Designing a minibinder for a Sphingomonadales acyl-CoA thioester hydrolase

The target is an acyl-CoA thioester hydrolase from Sphingomonadales, or possibly one domain of it.

Target sequence: MLLHDRAAGTATGGAREGFAFATRFRVRYAEIDGQKVVFNSRYLEYADVAATEFWDWTGIGAALGPVWQQLEFHVRKAEVDYLRPFVWGDTVAAYVRIARLGGTSMTIAMDLAHGTTGDLHATVSLVMVNVHLPTGRPAAIPEPVRAFLEAV

Starting binder: MTVRAINDATRRPGDRRITLVRRLGPNFGDPPDDDPDDRLEIVVDYAVPPGERNRDALRAAFAEGFDLADRYRAQR

Backbone model:
């Protein structure tokens, strides 16, 4: 838990083009390796935190209730580009957007930027597929959910 | 120049799988000399156990990526 972080992210006038949402947190000492940079595996944890805050920010759970809650999105692909390492003392500004909606899938894109300079340190891309659990097959994103996601 | 290390996994259609791609850019510990940017790309095709959640599956795929990178470096 990043105790220094502010409340959930919000749209800002200094946001990156194409992103309506960001959340911020500090690199903690326990997250760096013996070379004084953030462990590569920690970037997935940053992505996980950012995604959680993003879904809370969209309000999709409150708006759609069971229609959203019963969906089962499975990650099919995760891509992480490591461009510049975060170091102790850095603030991470994690920008999140829905990059693509398909019939059964969506792609979540994230920029992990330096919170002070705005320099891009890493990108994360997650392809998620809605599945019908009893069959394991991809399932169409229901229209109310699609309409909500398109408006985000 | 991109250098690739790929885990060769074959699985049947219908199995739940995650492809994890990690790309390490030149600023991730490579020397500052002016050679062309060599990026290490590590690709893992991870077979997800039944019922495993996204978070745990991603963590496991990432751990396999570490093992794969270690084997690649030992050969090169």
């Amino acid at each position: 838990m990043l105790l220094h972080d502010r409340a959930a992210g919000t749209a800002t006038g200094g946001a990156r083009e194409g992103f309506a949402f960001a959340t911020r947190f500090r690199v903690r000492y326990a997250e760096i390796d013996g070379q004084k940079v953030v462990f590569n595996s920690r970037y997935l944890e940053y992505a996980d935190v950012a995604a959680t805050e993003f879904w809370d920010w969209t309000g999709i759970g409150a708006a759609l209730g069971p229609v959203w809650q019963q969906l089962e999105f499975h990650v099919r692909k995760a891509e992480v580009d490591y461009l510049r390492p975060f170091v102790w003392g850095d603030t991470v500004a994690a920008y999140v957007r829905i990059a693509r909606l398909g019939g059964t899938s969506m792609t979540i894109a994230m920029d992990l930027a330096h919170g002070t300079t705005g320099d891009l340190h890493a990108t994360v891309s997650l392809v998620m597929v809605n599945v019908h659990l009893p069959t394991g097959r991809p399932a169409a994103i229901p229209e109310p959910v699609r309409a909500f996601l398109e408006a985000v | 120049m991109t250098v690739r290390a790929i885990n060769d996994a074959t699985r049947r259609p219908g199995d739940r799988r995650i492809t994890l791609v990690r790309r390490l850019g030149p600023n991730f510990g490579d020397p500052p000399d002016d050679d062309p940017d060599d990026r290490l790309e590590i690709v893992v095709d991870y077979a997800v156990p039944p019922g495993e959640r996204n978070r745990d599956a991603l963590r496991a795929a990432f751990a396999e990526g570490f093992d794969l990178a270690d084997r690649y470096r030992a050969q090169r």

Every structure here, and the effect of every swap, is a computer prediction rather than a measurement.

1. What happens when the binder changes R to V at position 17, in its second strand, and R to S at position 53, in a loop? Prediction: It is predicted to bind more tightly, and becomes the current lead. Position 17 only grazes target V75 and R76 with either side chain, and position 53 makes no lasting contact. Binder R16 even loses its hydrogen bond to target H74, so the contacts do not explain the gain.

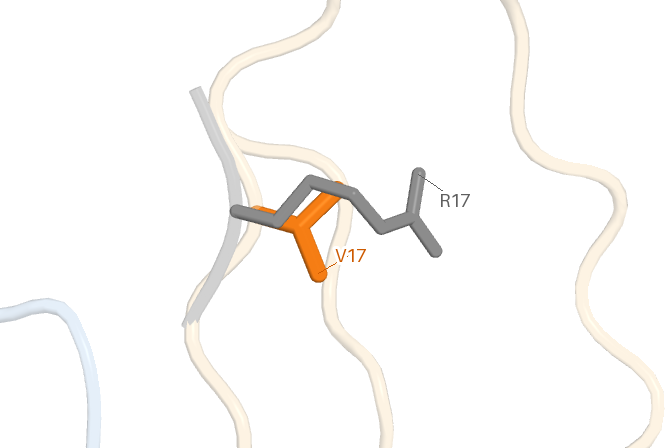
R to V at position 17, with no target residue near enough to draw; close-ups show old side chains in gray, new ones in orange and target residues in blue. These views use one predicted model apiece and draw its polar contacts as dashes; the text counts only contacts that most of the models share.

2. How about R to H at position 23, on the same strand, with G to I at position 25, just beyond it? Prediction: Predicted binding is weaker. R23 forms salt bridges with target E79 and D81. Histidine keeps the backbone pairing and hydrogen-bonds to D81, but loses those bridges, while I25 loses glycine's backbone hydrogen bond to target Y82. Either loss could matter, and a new salt bridge from binder R39 to target D81 apparently does not compensate.

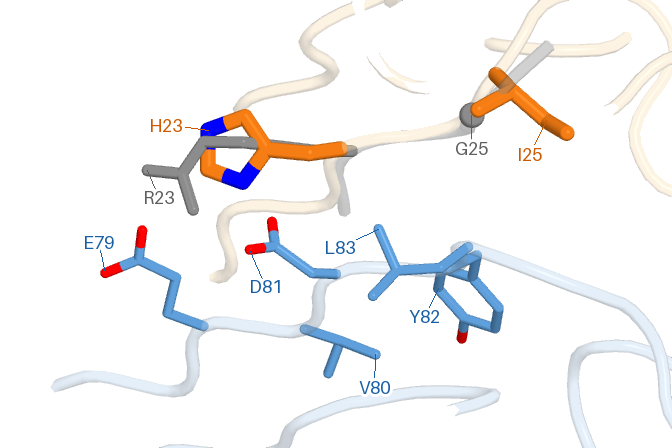
R to H at position 23 and G to I at position 25, beside target E79, D81, Y82 and L83.

3. What comes of R to V at loop position 16 and R to L at position 23? Prediction: Predicted affinity falls sharply, and the binder can no longer be placed reliably. In the current lead, R16 rests against target H74 and R23 meets target E79 and D81. Leucine offers those acids no charge, a plausible cost, though V16 may contribute.

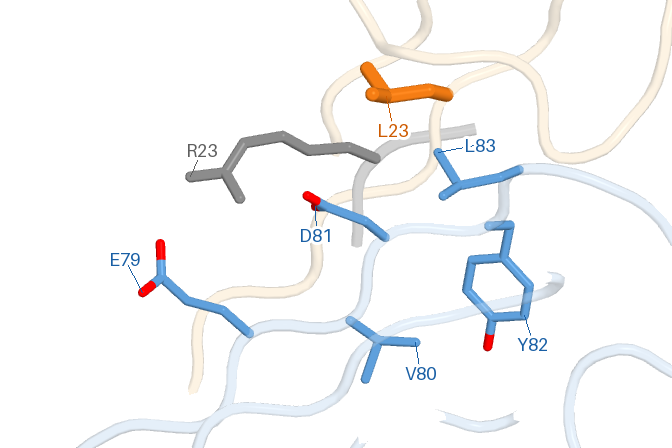
R to L at position 23, overlaid on the earlier pose near target E79 and D81.

4. Next, what about V to Y at strand position 21, with R to K at position 55 and L to F at position 58 in the helix? Prediction: The variant is predicted to bind far more weakly, with no trustworthy pose. Binder V21 pairs its backbone with target A78 and V80, R55 forms a salt bridge with target D48, and L58 touches target V75. Two aromatic rings might crowd the fit, and lysine is shorter than arginine, but these effects cannot be separated.

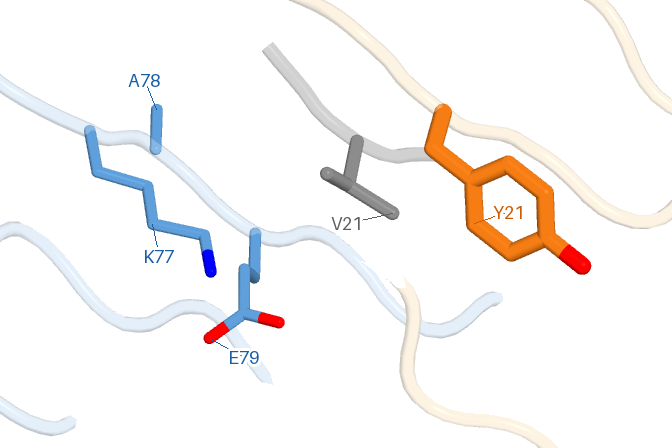
V to Y at position 21, overlaid on the earlier pose beside target K77, A78 and E79.

5. And R to W at position 23, with N to L at position 54 and F to N at position 62 in the helix? Prediction: Predicted binding is much weaker, and the binder's placement is uncertain. The swaps remove the charge facing target E79 and D81, the amide that hydrogen-bonds to the backbone of target F73 and V75, and the ring against target S41 and L44. Any of these could be responsible.

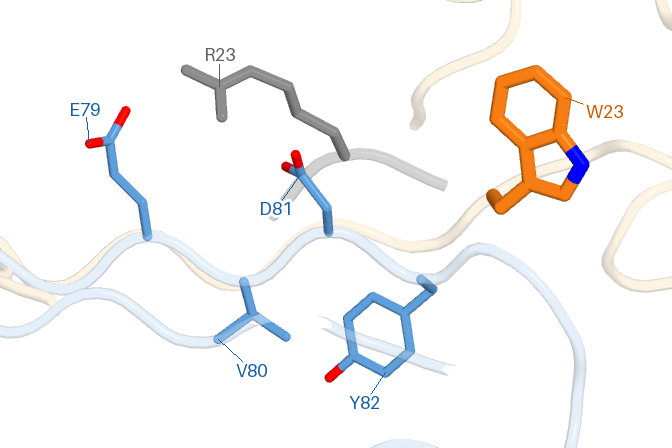
R to W at position 23, overlaid on the earlier pose near target E79, D81 and Y82.

6. What does R to M at position 16 do alongside V to N at position 21? Prediction: Predicted affinity drops steeply, leaving no dependable pose. R16 lies against target H74 in the current lead, and V21 against target E79. Asparagine favors strands less than valine does and might loosen the backbone pairing, although M16 cannot be ruled out.

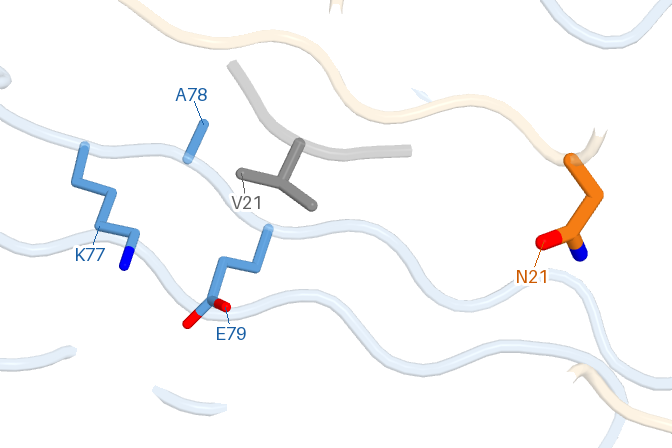
V to N at position 21, overlaid on the earlier pose by target K77, A78 and E79.

7. What follows from I to T at position 6 in the first strand, R to E at position 22 in the second, and G to D at loop position 29? Prediction: Predicted binding is stronger, and all three swaps enter the current lead. R22 simply leans on target Y82, whereas E22 also hydrogen-bonds to it, and a carboxylate is a good partner for a tyrosine hydroxyl. Positions 6 and 29 stay off the target, making E22 the likeliest contributor, though it is not tested alone.

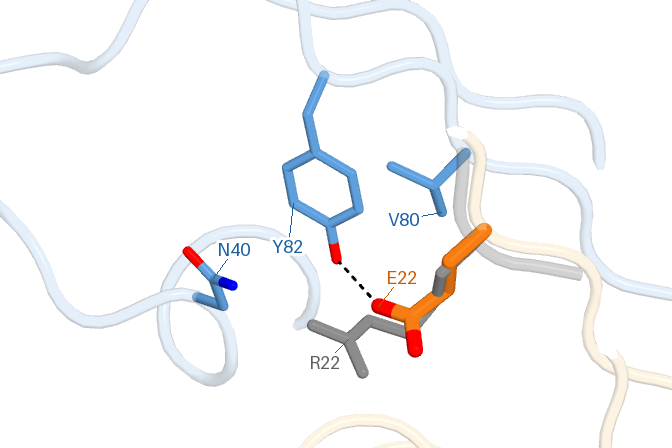
R to E at position 22, with target N40, V80 and Y82.

8. How does E to K at position 22 fare with R to F at position 55? Prediction: This pair is predicted to bind more weakly. K22 still touches target Y82 but lacks the hydrogen bond. F55 lies against target L44, E45 and D48, without arginine's salt bridge to D48. Extra surface contact seems a poor trade for these polar interactions.

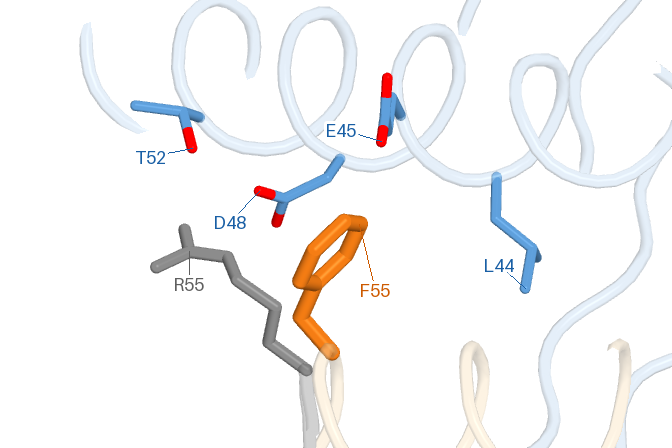
R to F at position 55, among target L44, E45, D48 and T52.

9. What about two loop swaps, F to W at position 28 and D to M at position 29? Prediction: Predicted affinity is about the same, so the current lead stands. Like phenylalanine, W28 nestles against target Y43, Y82, R84 and P85. It adds a hydrogen bond to target N40 but leaves L83, while M29 stays clear of the target. The site appears to accept either ring.

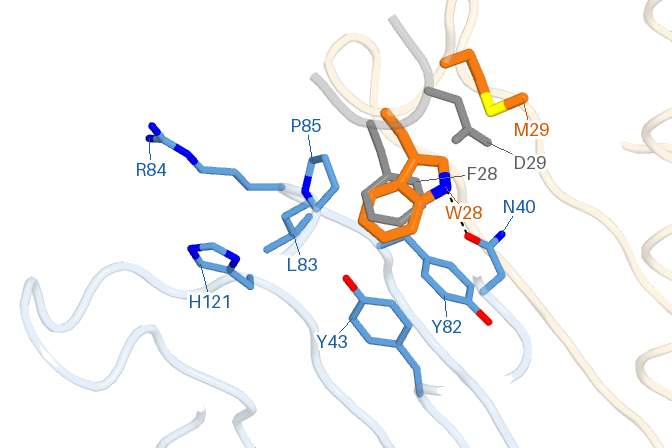
F to W at position 28 and D to M at position 29, with target N40, Y43, Y82, R84 and P85.

10. What happens with E to R at position 22, L to F at position 58 and R to K at helix position 59? Prediction: Predicted binding is far weaker. Restoring R22 removes the hydrogen bond to target Y82, and K59 loses arginine's faint contact with target L44 and E45. F58 reaches beyond target L44 and V75 to A78 and L126, but touching more need not mean fitting better. The contacts do not fully explain so large a drop.

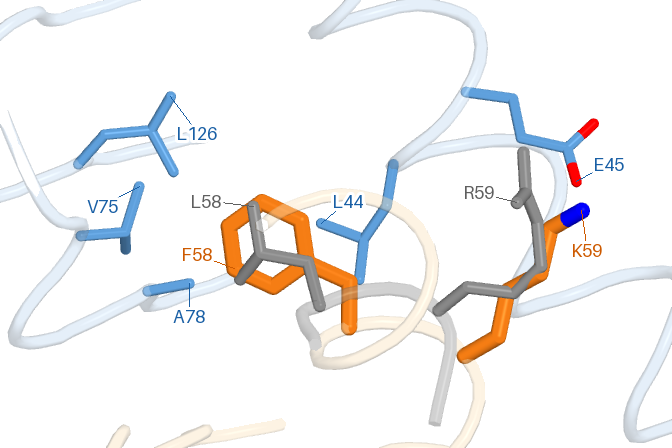
L to F at position 58 and R to K at position 59, near target L44, E45, V75, A78 and L126.

11. What is the effect of L to F at strand position 20 with F to Y at position 62? Prediction: Predicted binding is essentially unchanged, and neither swap is kept. F20 extends leucine's contact with target A78 to L44 and V80. Y62 stays on target L44 but shifts from V80 toward the polar N40 and S41, and binder L58 loses touch with L44. The contacts seem to be redistributed without net benefit.

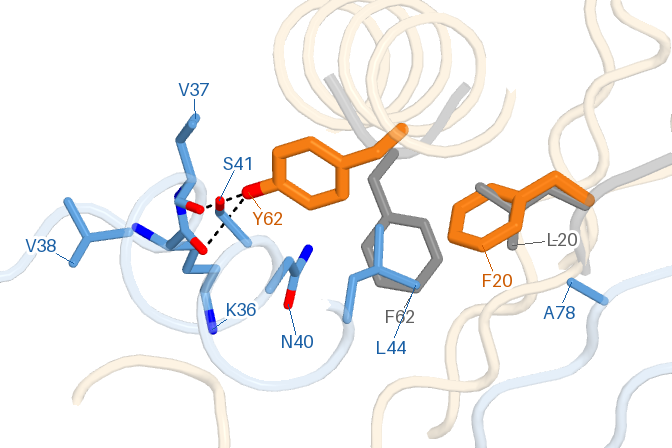
L to F at position 20 and F to Y at position 62, near target N40, S41, L44 and A78.

12. How about R to T at position 16 and D to S at position 29? Prediction: Predicted affinity holds level, and the current lead stays. T16 touches target R76 instead of H74, and S29 remains off the target. Binder I18 also moves from target V75 to R76, and N54 loses its hydrogen bond to target F73. This end of the interface appears to have some give, and arginine at 16 looks dispensable.

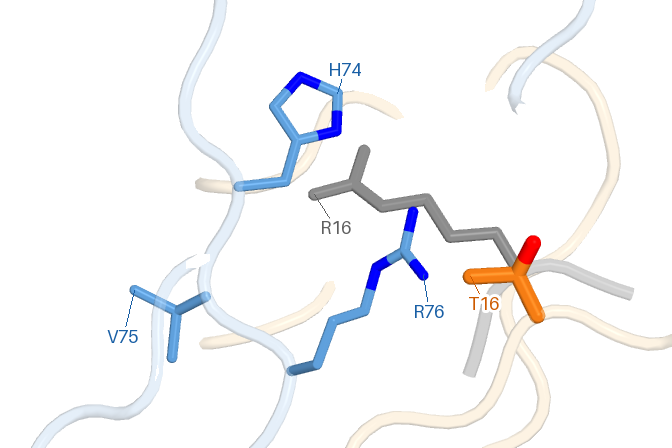
R to T at position 16, beside target H74, V75 and R76.

13. What about V to I at position 21 and A to V at helix position 61? Prediction: The variant is predicted to bind about as tightly, and is not carried forward. I21 preserves the backbone hydrogen bonds to target A78 and V80 and the contact with E79, while position 61 stays out of the interface. Isoleucine shares valine's strand-friendly branching, which may explain why it is tolerated.

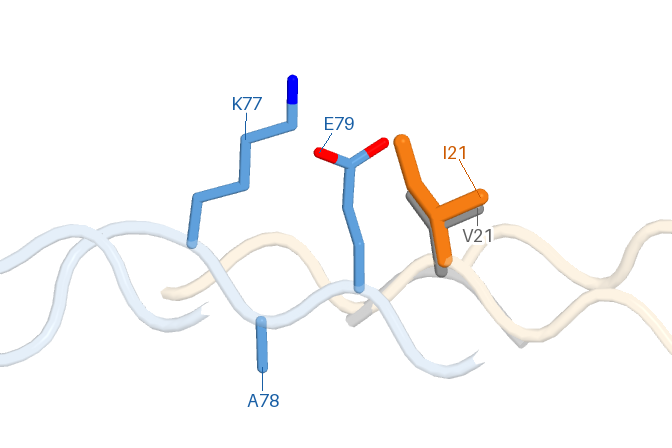
V to I at position 21, next to target K77, A78 and E79.

14. What comes of R to N at position 16, I to V at strand position 18 and R to N at position 55? Prediction: Predicted affinity falls. All three side chains get shorter: N16 leaves target H74, V18 only brushes target V75 and R76, and N55 gives up the salt bridge to target D48. Binder N54 also loses its bond to target F73. The missing bridge echoes round 8, but is again not isolated.

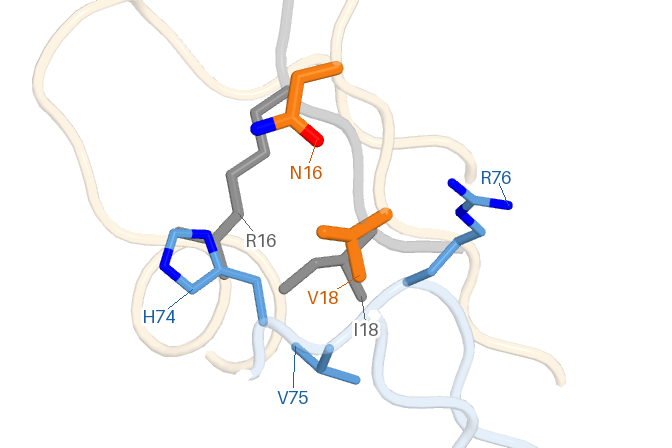
R to N at position 16 and I to V at position 18, with target H74, V75 and R76.

15. And N to G at loop position 27 with A to V at position 47, in the third strand? Prediction: The design is predicted to bind more tightly and takes over as the current lead. N27 skims target L83, R84 and P85, G27 skims only P85, and position 47 makes no lasting contact. No new interaction explains the gain. Glycine might ease the turn beside binder F28, or valine might steady its strand.

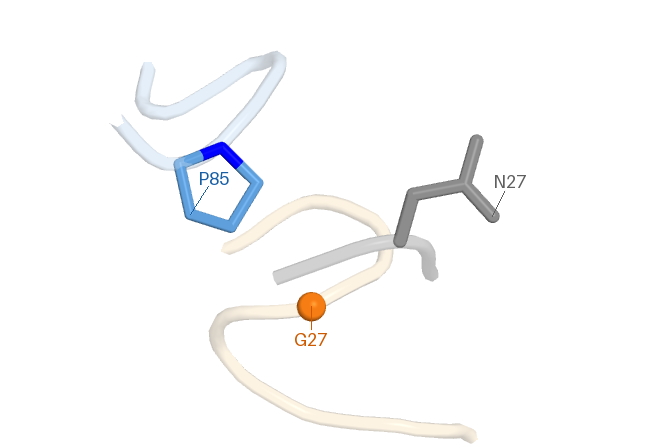
N to G at position 27 near target P85, with the old binder overlaid on the new pose.

16. What happens with L to F at strand position 24, G to F at position 25 and L to F at position 58? Prediction: Predicted binding weakens. F24 touches target Y82 as leucine does. F25 keeps the backbone bond to Y82 and adds contact with target D81 and L83, while F58 again reaches target A78 and L126. The contacts give little reason for the loss, though binder N54 no longer rests against target V75, so crowding is possible.

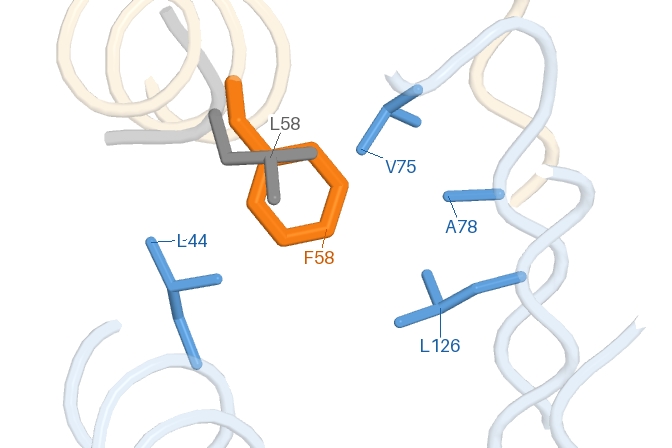
L to F at position 58, among target L44, V75, A78 and L126.

17. How does E to L at position 22 fare with N to L at position 54? Prediction: Predicted affinity falls a long way. L22 touches target V80 and Y82, and L54 touches target V75, but neither side chain can hydrogen-bond. The bonds to Y82 and to the backbone of target F73 and V75 vanish, and binder L58 and R59 lose contact with target V75 and L44, respectively. The polar residues may help hold both strand and helix in place.

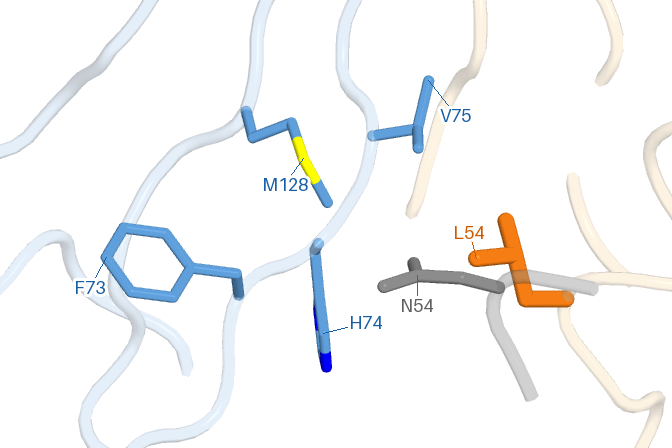
N to L at position 54, beside target F73, H74, V75 and M128.

18. What about R to L at position 16 and F to L at helix position 66? Prediction: The binder is predicted to bind much more weakly, and has no convincing pose. In the current lead, R16 touches target H74 and F66 lies against target N40 and S41. Since threonine is tolerated at 16, losing the ring at 66 is a reasonable suspect. However, every variant with a hydrophobic residue at 16 also lacks a reliable pose.

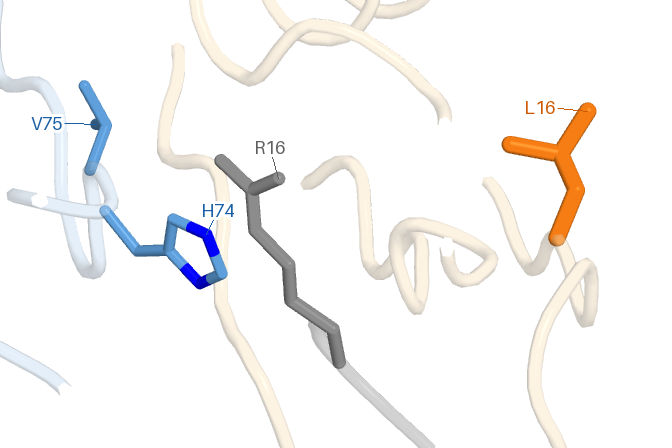
R to L at position 16, overlaid on the earlier pose near target H74 and V75.

The best design overall comes from round 15 and includes the swaps from rounds 1 and 7. It is predicted to bind far more tightly than the starting binder, with a confidently modelled interface.

Final binder: MTVRATNDATRRPGDRVITLVERLGPGFDDPPDDDPDDRLEIVVDYVVPPGESNRDALRAAFAEGFDLADRYRAQR

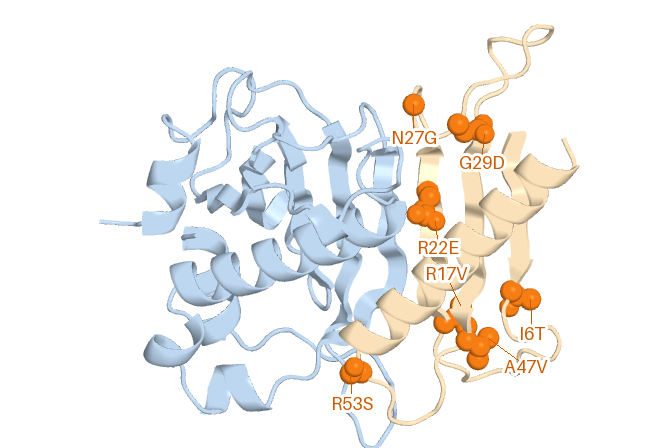
The final complex, with the target in pale blue, the binder in pale orange and side chains that differ from the start as orange spheres.

So what does this target want? The predictions favor a binder strand whose backbone, at positions 19, 21, 23 and 25, pairs with target R76, A78, V80 and Y82. Along it, they favor valine or isoleucine at 21, glutamate at 22 to hydrogen-bond with target Y82, arginine at 23 for target E79 and D81, and glycine at 25. An aromatic ring at 28 suits the patch around target Y43, Y82 and P85.

On the binder's helix, they favor asparagine at 54 for the backbone of target F73 and V75, and arginines at 55 and 59 for target D48 and E45. Leucine at 58 covers target V75, while rings at 62 and 66 cover the surface around target N40, S41 and L44.

The predictions argue against replacing these polar anchors with greasy side chains, adding bulk at 25 or 58, or making 16 hydrophobic. Because every round combines swaps, each single-position preference remains an inference. Positions with little or no target contact also deserve attention, since two of the three predicted gains come from them.